The target is an NAD(P)H-dependent FMN reductase from the Terrabacteria group.

Target sequence: MTEADRRPLLQIIVASTRPGRVGEPIARWFAEYAREHDAFEVEIVDLADVDLPMFAEPEHPRLGRYTLDSTKAFSATVARADAFAIVHPEYNHSYNAALKNALDHLNQEWAGKPVALLGYGGVAAGARATEALLPVLLALRMVPVPATVPIPFAAQKVSGEGEARTFTPAPETEAGAKAALDGIAGWLSTLGLRGHR

Starting minibinder sequence: SDEEVDRILRNPEEFERFLERFFEAVVEASGGDPEFAREFVELIARRGRRLSRSGNLEEYAEYVELVVDQVEFFREMARR

The two are predicted to dock like this:
Amino acid sequence: MTEADRRPLLQIIVASTRPGRVGEPIARWFAEYAREHDAFEVEIVDLADVDLPMFAEPEHPRLGRYTLDSTKAFSATVARADAFAIVHPEYNHSYNAALKNALDHLNQEWAGKPVALLGYGGVAAGARATEALLPVLLALRMVPVPATVPIPFAAQKVSGEGEARTFTPAPETEAGAKAALDGIAGWLSTLGLRGHR
Amino acid sequence: SDEEVDRILRNPEEFERFLERFFEAVVEASGGDPEFAREFVELIARRGRRLSRSGNLEEYAEYVELVVDQVEFFREMARR
Repeated sequence: MTEADRRPLLQIIVASTRPGRVGEPIARWFAEYAREHDAFEVEIVDLADVDLPMFAEPEHPRLGRYTLDSTKAFSATVARADAFAIVHPEYNHSYNAALKNALDHLNQEWAGKPVALLGYGGVAAGARATEALLPVLLALRMVPVPATVPIPFAAQKVSGEGEARTFTPAPETEAGAKAALDGIAGWLSTLGLRGHR
Repeated sequence: SDEEVDRILRNPEEFERFLERFFEAVVEASGGDPEFAREFVELIARRGRRLSRSGNLEEYAEYVELVVDQVEFFREMARR
């Protein structure tokens, strides 16, 4: 298979790290949905597993001069992606600290790549967190896909226990997910990102 | 550029003219997809208009700087 034949790599970031987070079953559902979309190779990047330390690089990430093994490993992981989707909660009217820390760790690895936002929560569906992310993503030169995927009342849509938990999307959530994936695919194909990743 | 940012900050109509140039840059970067460009620019514009109306001039100025930088980045991407 030539490089031109490879499907772009979509990384789905699970932003919440706390035990019992519903973002994990949501991300598993979205990963399967994205694989069925058939435009992407799909990988879950679970920040609970990545386990980044609080950002402590001595130089600004824009320079690409990382010193810590954890940063270098995360850089190598993120650099492989062609696109991102972030499954994120709303904590205290904003997005969660683990997500900000991950975004702050790197710079050029994010640049030019489309990112879809799947915000979840109660009635607000994580909307304030989604809004607060916009300037952060722009500062990293990412391309926020306009078709967001708000997931209201997310906890009520997760059933089962432990690792067997499943998320059951509403029809609107599935429609949003399709639109977000179409937006990512369209951005990648029309830019002619012709193997220069 | 600093000049473009200054122009926008002096006159709200310049933000709307800038959004037209932004739209053109996004269409070019996306390979001629005006629907995506319209939606993307509206996403960006919504926040900018809200900040402009809020009276928080420092936050508005910082946002305008981010958006102007994004346009230049898209123009660079389109030239590839």

All structures and binding effects described here are computed predictions, not experimental findings.

The first candidate changes A to H at position 29, in helix 2 of the binder. With this edit installed, the design is predicted to be an inferior binder to the starting sequence, our initial reference. A29 only grazes target W187, T190 and L191, and histidine makes no lasting contact. Nearby, binder S30 loses its packing against target W187 while binder F23 gains it, which suggests that histidine shifts its neighbors without contributing itself. The reference stays.

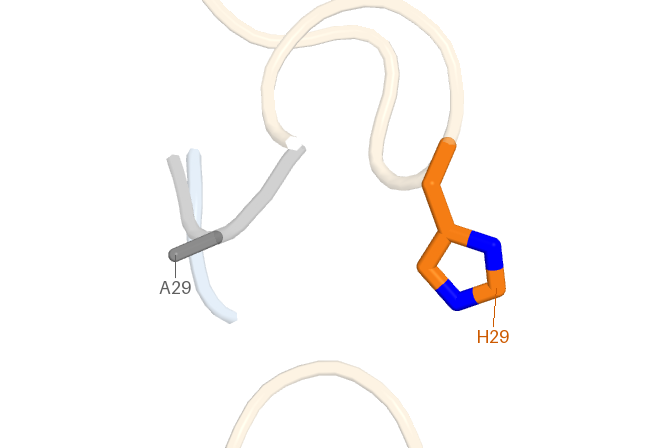
A to H at position 29, with the old binder laid onto the new pose, the old side chain gray and the new one orange; target residues, blue in close-ups, are too distant to appear here. Here and below, any dashes link polar atoms that lie close in one sampled model; some don't hold up in repeat predictions, and the text doesn't count them.

The next candidate changes I to M at position 44 (helix 3) and D to N at position 69 (helix 4). When introduced together, these edits are predicted to impair binding. Methionine lies against target L134 and L138, as isoleucine does, but neutral asparagine cannot keep the salt bridge from binder D69 to target R141. The missing charge is a plausible cause, though the two edits are not separated. Neither is kept.

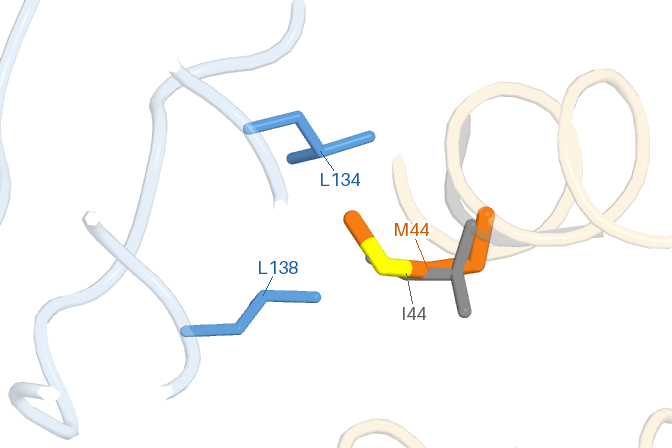
I to M at position 44, with target L134 and L138.

Now take E to V at position 39 (helix 3) and R to E at position 80, the binder's last residue. After these edits, the binder is expected to bind far more loosely. In the reference, E39 rests on target P146 and R80 just reaches target R194. The candidate cannot be placed reliably on the target, so there are no new contacts to explain the loss. Both edits are dropped.

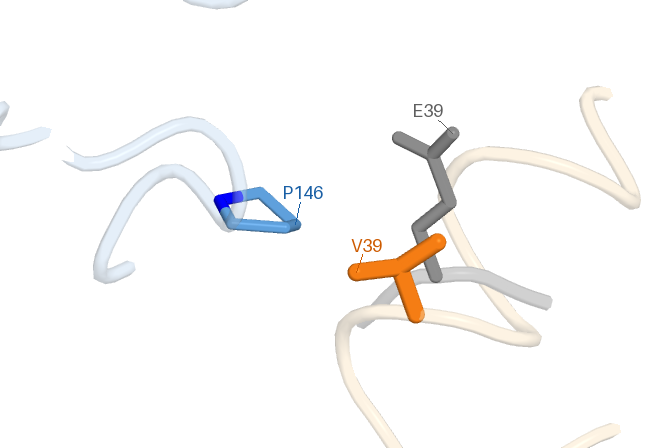
E to V at position 39, with target P146.

Consider M to N at position 77, in helix 4. According to the prediction, this candidate binds worse than the reference. Methionine fits against target G112 and L191, whereas the shorter, polar asparagine holds no stable contact. The position appears to need a nonpolar side chain, and M77 stays.

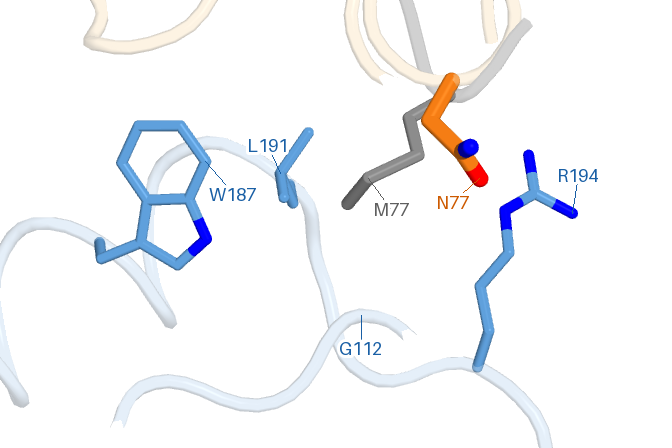
M to N at position 77, with target G112, W187, L191 and R194.

With F to Y at position 40 installed in helix 3, the design is predicted to be a superior binder. Both rings lie against target V143, P144 and P146, and binder L43 slips back from target L134. Tyrosine preserves the aromatic surface and adds a hydroxyl, but no new hydrogen bond appears, so the contacts leave the gain unexplained. This candidate becomes the reference.

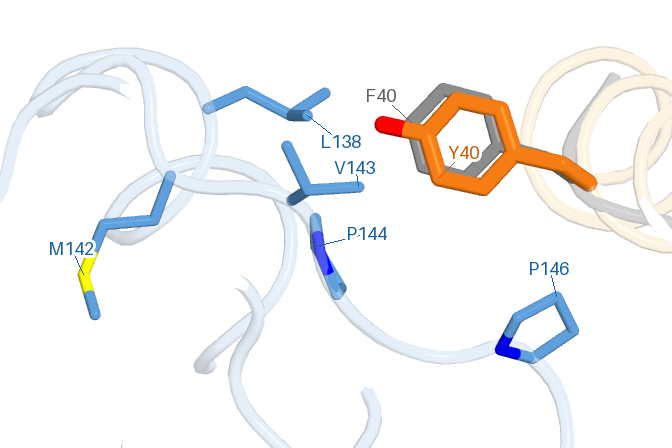
F to Y at position 40, with target L138, M142, V143, P144 and P146.

When introduced into this binder, L to F at position 43 (helix 3) and V to L at position 67 (helix 4) improve predicted binding. Binder L43 only brushes target L134, P144 and P146, while the larger phenylalanine settles against them. Leucine at 67 just reaches target L138, where valine has no steady contact. Fuller coverage of this nonpolar surface probably helps, although neither edit can be credited alone. Both enter the reference.

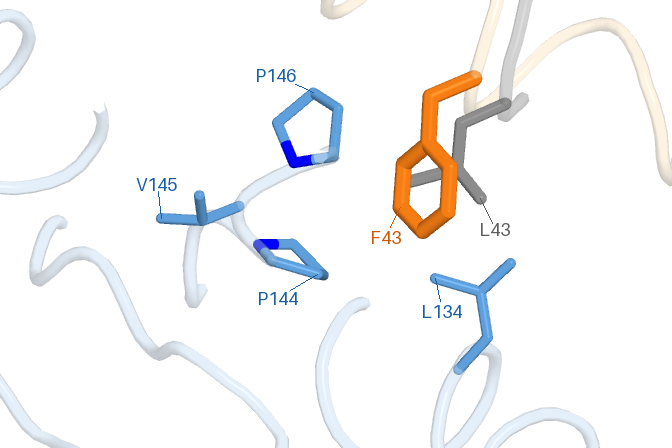
L to F at position 43, with target L134, P144, V145 and P146.

After G to N at position 31, in a loop, and L to E at position 67, the binder is expected to bind about as before. Asparagine, like glycine, merely skims target T190 and R194. Glutamate gives up the light touch on target L138, and binder S30 eases off target T190. These contacts seem to count for little here, and the reference is unchanged.

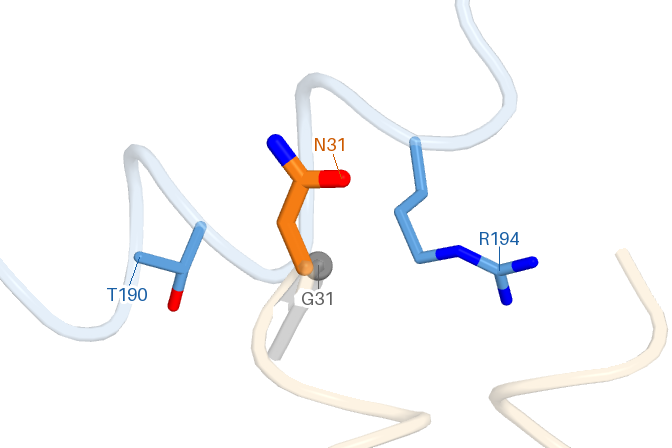
G to N at position 31, with target T190 and R194.

Next come S to T at position 30 (helix 2) and F to L at position 43. According to the prediction, this candidate binds worse than the reference. Threonine keeps target T190 and adds W187, but leucine packs only against target P144, giving up L134 and P146. This fits a need for a broad ring at 43, though threonine may share the blame. We keep S30 and F43.

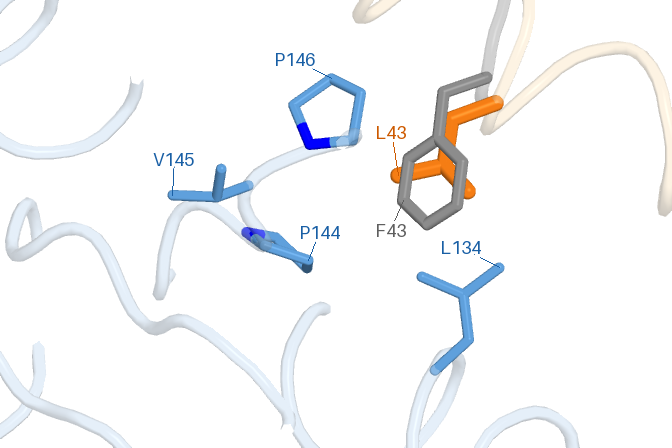
F to L at position 43, with target L134, P144, V145 and P146.

With F to I at position 43 and R to N at position 47 installed, both in helix 3, the design is predicted to be a far inferior binder. Isoleucine retains only target P146. In the reference, R47 forms a salt bridge with target E131, hydrogen bonds to that residue's backbone, and lies along target L134 and P135. Short, uncharged asparagine scarcely reaches E131 and L134. Losing charge pairing and nonpolar packing together may explain the size of the drop. The reference stands.

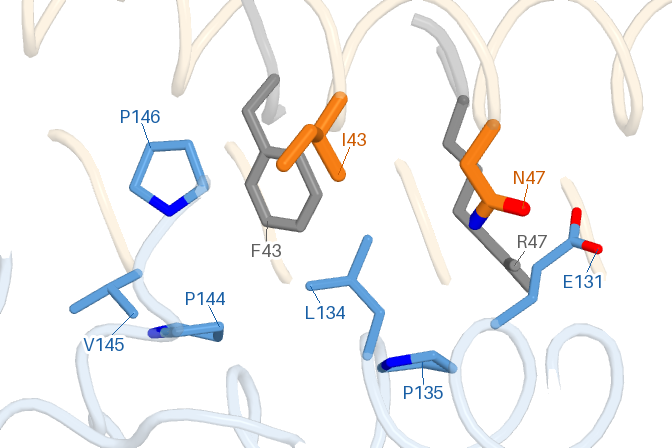
F to I at position 43 and R to N at position 47, with target E131, L134, P135 and P144 through P146.

When introduced together, R to K at position 50 (helix 3) and F to H at position 73 (helix 4) impair predicted binding. Lysine is still positive, yet it fails to hold arginine's salt bridge to target E131. Histidine keeps target R141 but loses phenylalanine's contacts with target A111 and G112. Even similar side chains differ in reach and polarity, and either edit could be responsible. Both are set aside.

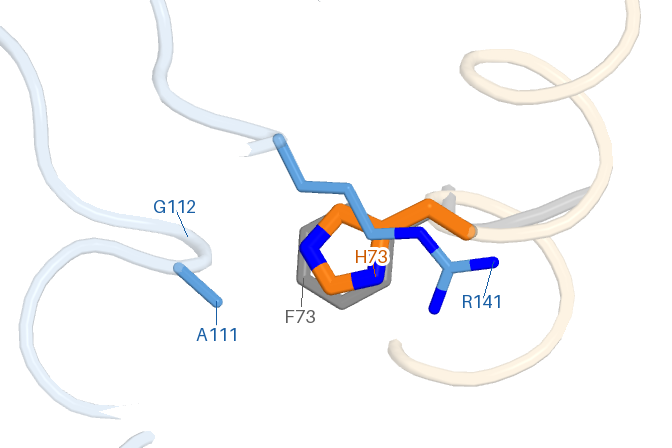
F to H at position 73, with target A111, G112 and R141.

After A to L at position 29 and M to V at position 77, the binder is expected to bind tighter. Leucine presses against target T190, which alanine only grazes, and valine maintains methionine's contact with target L191. Binder F36 also takes over from S30 against target T190, while binder Y40 loses target P144 and binder R47 loses its hydrogen bond to the target backbone. Better nonpolar packing around target T190 may outweigh these losses, but the gain belongs to the pair. This is the new reference.

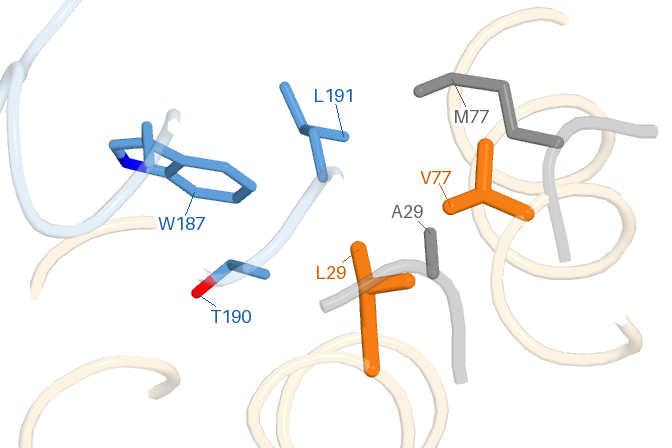
A to L at position 29 and M to V at position 77, with target W187, T190 and L191.

Now consider R to D at position 47 with F to A at position 73. According to the prediction, this candidate binds far worse than the reference. No reliable bound arrangement emerges, so we reason from the old contacts. Aspartate would face target E131 with a like charge and lack arginine's reach across target L134 and P135. Alanine removes the ring that covers target G112. Neither edit goes forward.

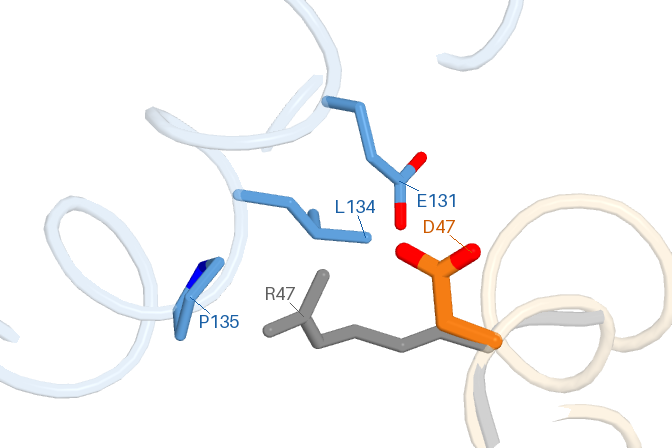
R to D at position 47, with the candidate laid onto the earlier design's pose beside target E131, L134 and P135.

With I to V at position 8 (helix 1) and R to E at position 21 (helix 2) installed, the design is predicted to be a roughly equivalent binder. Neither position engages the target before or after, which probably explains why even a charge reversal is tolerated. The reference stays.

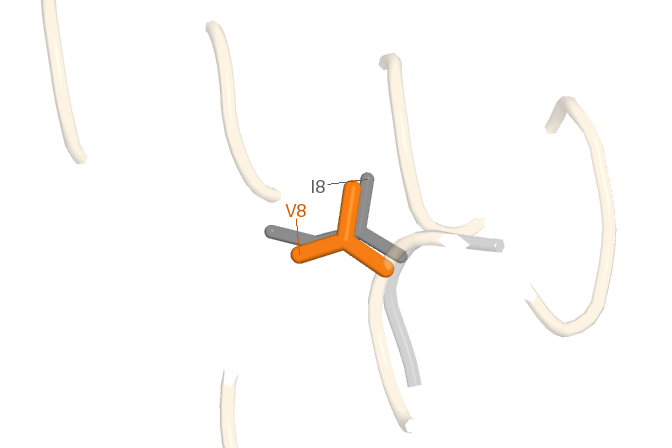
I to V at position 8, with no target residue near enough to draw.

When introduced into helix 2, F to L at position 22 has no appreciable effect on predicted binding. Neither side chain holds a contact with the target. Elsewhere, binder I44 gains packing against target L138 and binder R47 regains its hydrogen bond to the backbone of target E131, without evident benefit. The edit is not kept.

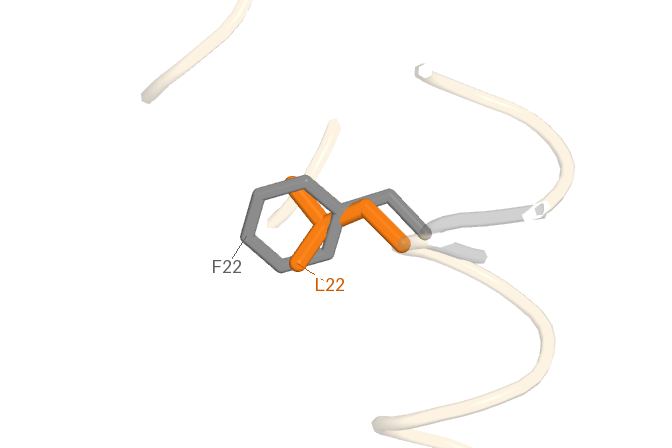
F to L at position 22, with no target residue close enough to show.

After S to A at position 54, in helix 3, the binder is expected to bind much as before. Neither residue has a steady partner on the target, so the hydroxyl seems dispensable for binding. The reference keeps serine.

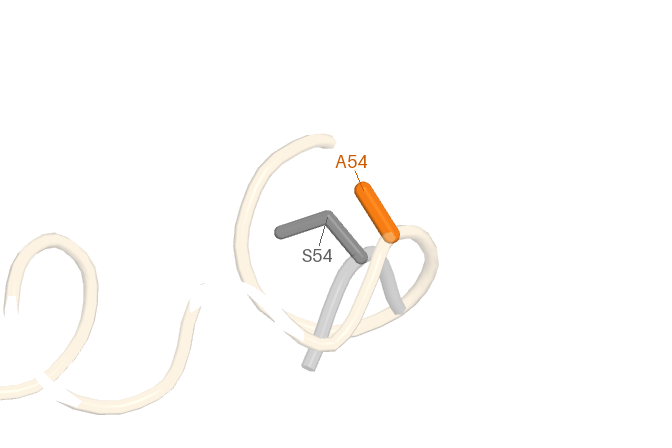
S to A at position 54, with no target residue within drawing distance.

Take Y to F at position 40 with L to V at position 67, both returns to starting residues. According to the prediction, this candidate binds worse than the reference. Phenylalanine meets target V143, P146 and W187 just as tyrosine does, and valine loses the slight contact with target L138. Binder I44 and F73 even gain packing, against target L138 and R141 respectively, so the contacts explain little. The result agrees with tyrosine's earlier advantage as a single edit. Y40 and L67 remain.

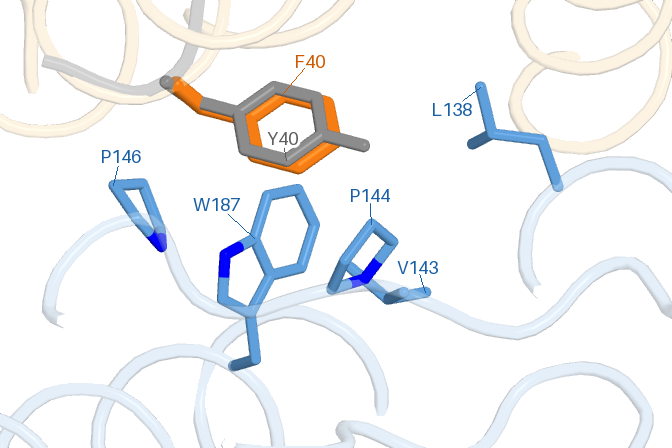
Y to F at position 40, with target L138, V143, P144, P146 and W187.

With Y to K at position 40 installed, the design is predicted to be a far inferior binder. Lysine keeps target P146 and W187 and adds a hydrogen bond to the backbone of target P144, but it loses target V143. Binder R47 also comes away from target L134. The hydrogen bond probably cannot repay the cost of removing a ring and placing a charge among nonpolar residues. Tyrosine is retained.

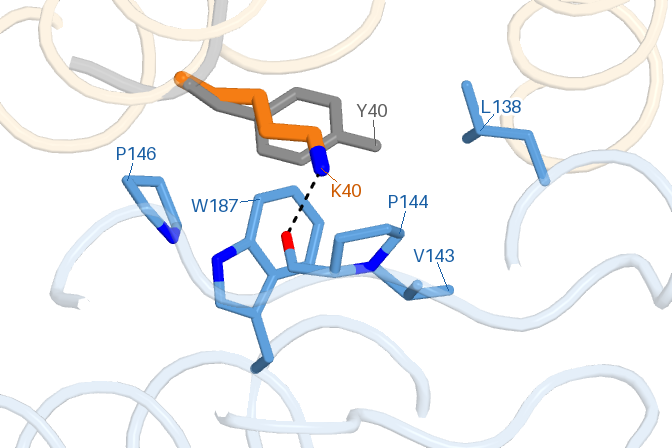
Y to K at position 40, with target L138, V143, P144, P146 and W187.

When introduced together, S to Y at position 52 (helix 3) and E to R at position 65 (helix 4) leave predicted binding about the same. Neither position has a lasting target contact in either form. The salt bridge from binder D69 to target R141 disappears, which cautions against treating it as essential. The reference is unchanged.

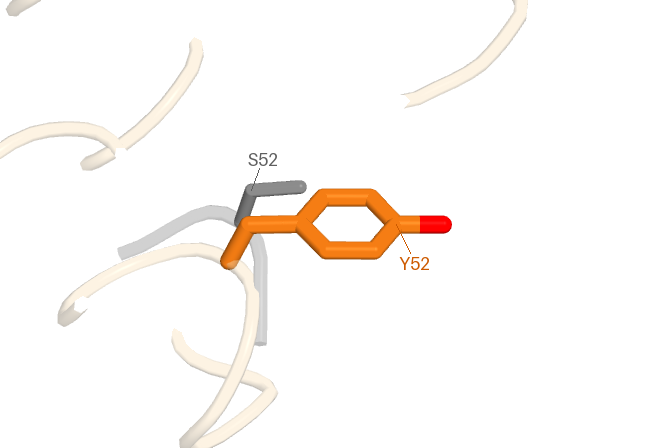
S to Y at position 52, with no target residue near enough to appear.

The best design overall is the current reference, which is predicted to bind far better than the start, with a confidently modelled interface. It carries A to L at position 29, F to Y at position 40, L to F at position 43, V to L at position 67 and M to V at position 77.

Final sequence: SDEEVDRILRNPEEFERFLERFFEAVVELSGGDPEFAREYVEFIARRGRRLSRSGNLEEYAEYVELLVDQVEFFREVARR

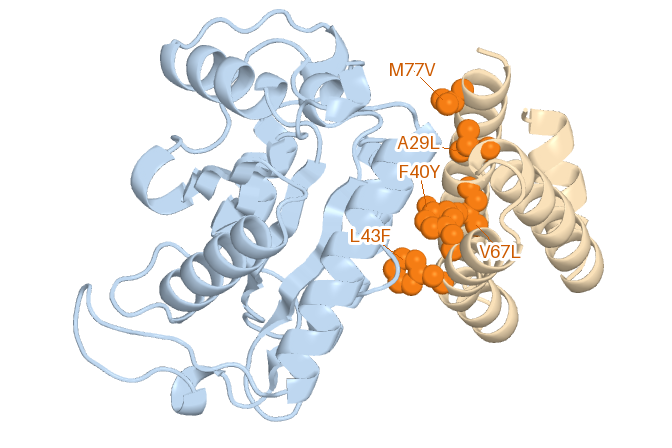
The whole final complex, with the target pale blue, the binder pale orange and the side chains that differ from the start as orange spheres.

For this target, the predictions favor aromatic side chains over the nonpolar surface formed by target L134, V143, P144, P146 and W187. Tyrosine at binder position 40 has the clearest support, from single edits, while phenylalanine at 43 is supported by paired ones. Beside target T190 and L191, the predictions favor aliphatic residues, with leucine at binder position 29 and valine at 77 performing well together. Binder V26, F36, Y63, L66 and F74 add further packing, though no edit tests them.

Around this nonpolar center, the favored design keeps arginines at binder positions 47 and 50 facing target E131, phenylalanine at 73 over target G112, glutamate at 39 against target P146 and, less certainly, aspartate at 69 opposite target R141. All of these preferences are inferred from paired edits. Binder positions 8, 21, 22, 52, 54 and 65 tolerate the changes tried. The predictions argue against lysine at 40, smaller aliphatic residues at 43, short neutral or acidic residues at 47, loss of the phenyl ring at 73, and polar replacements such as histidine at 29 or asparagine at 77.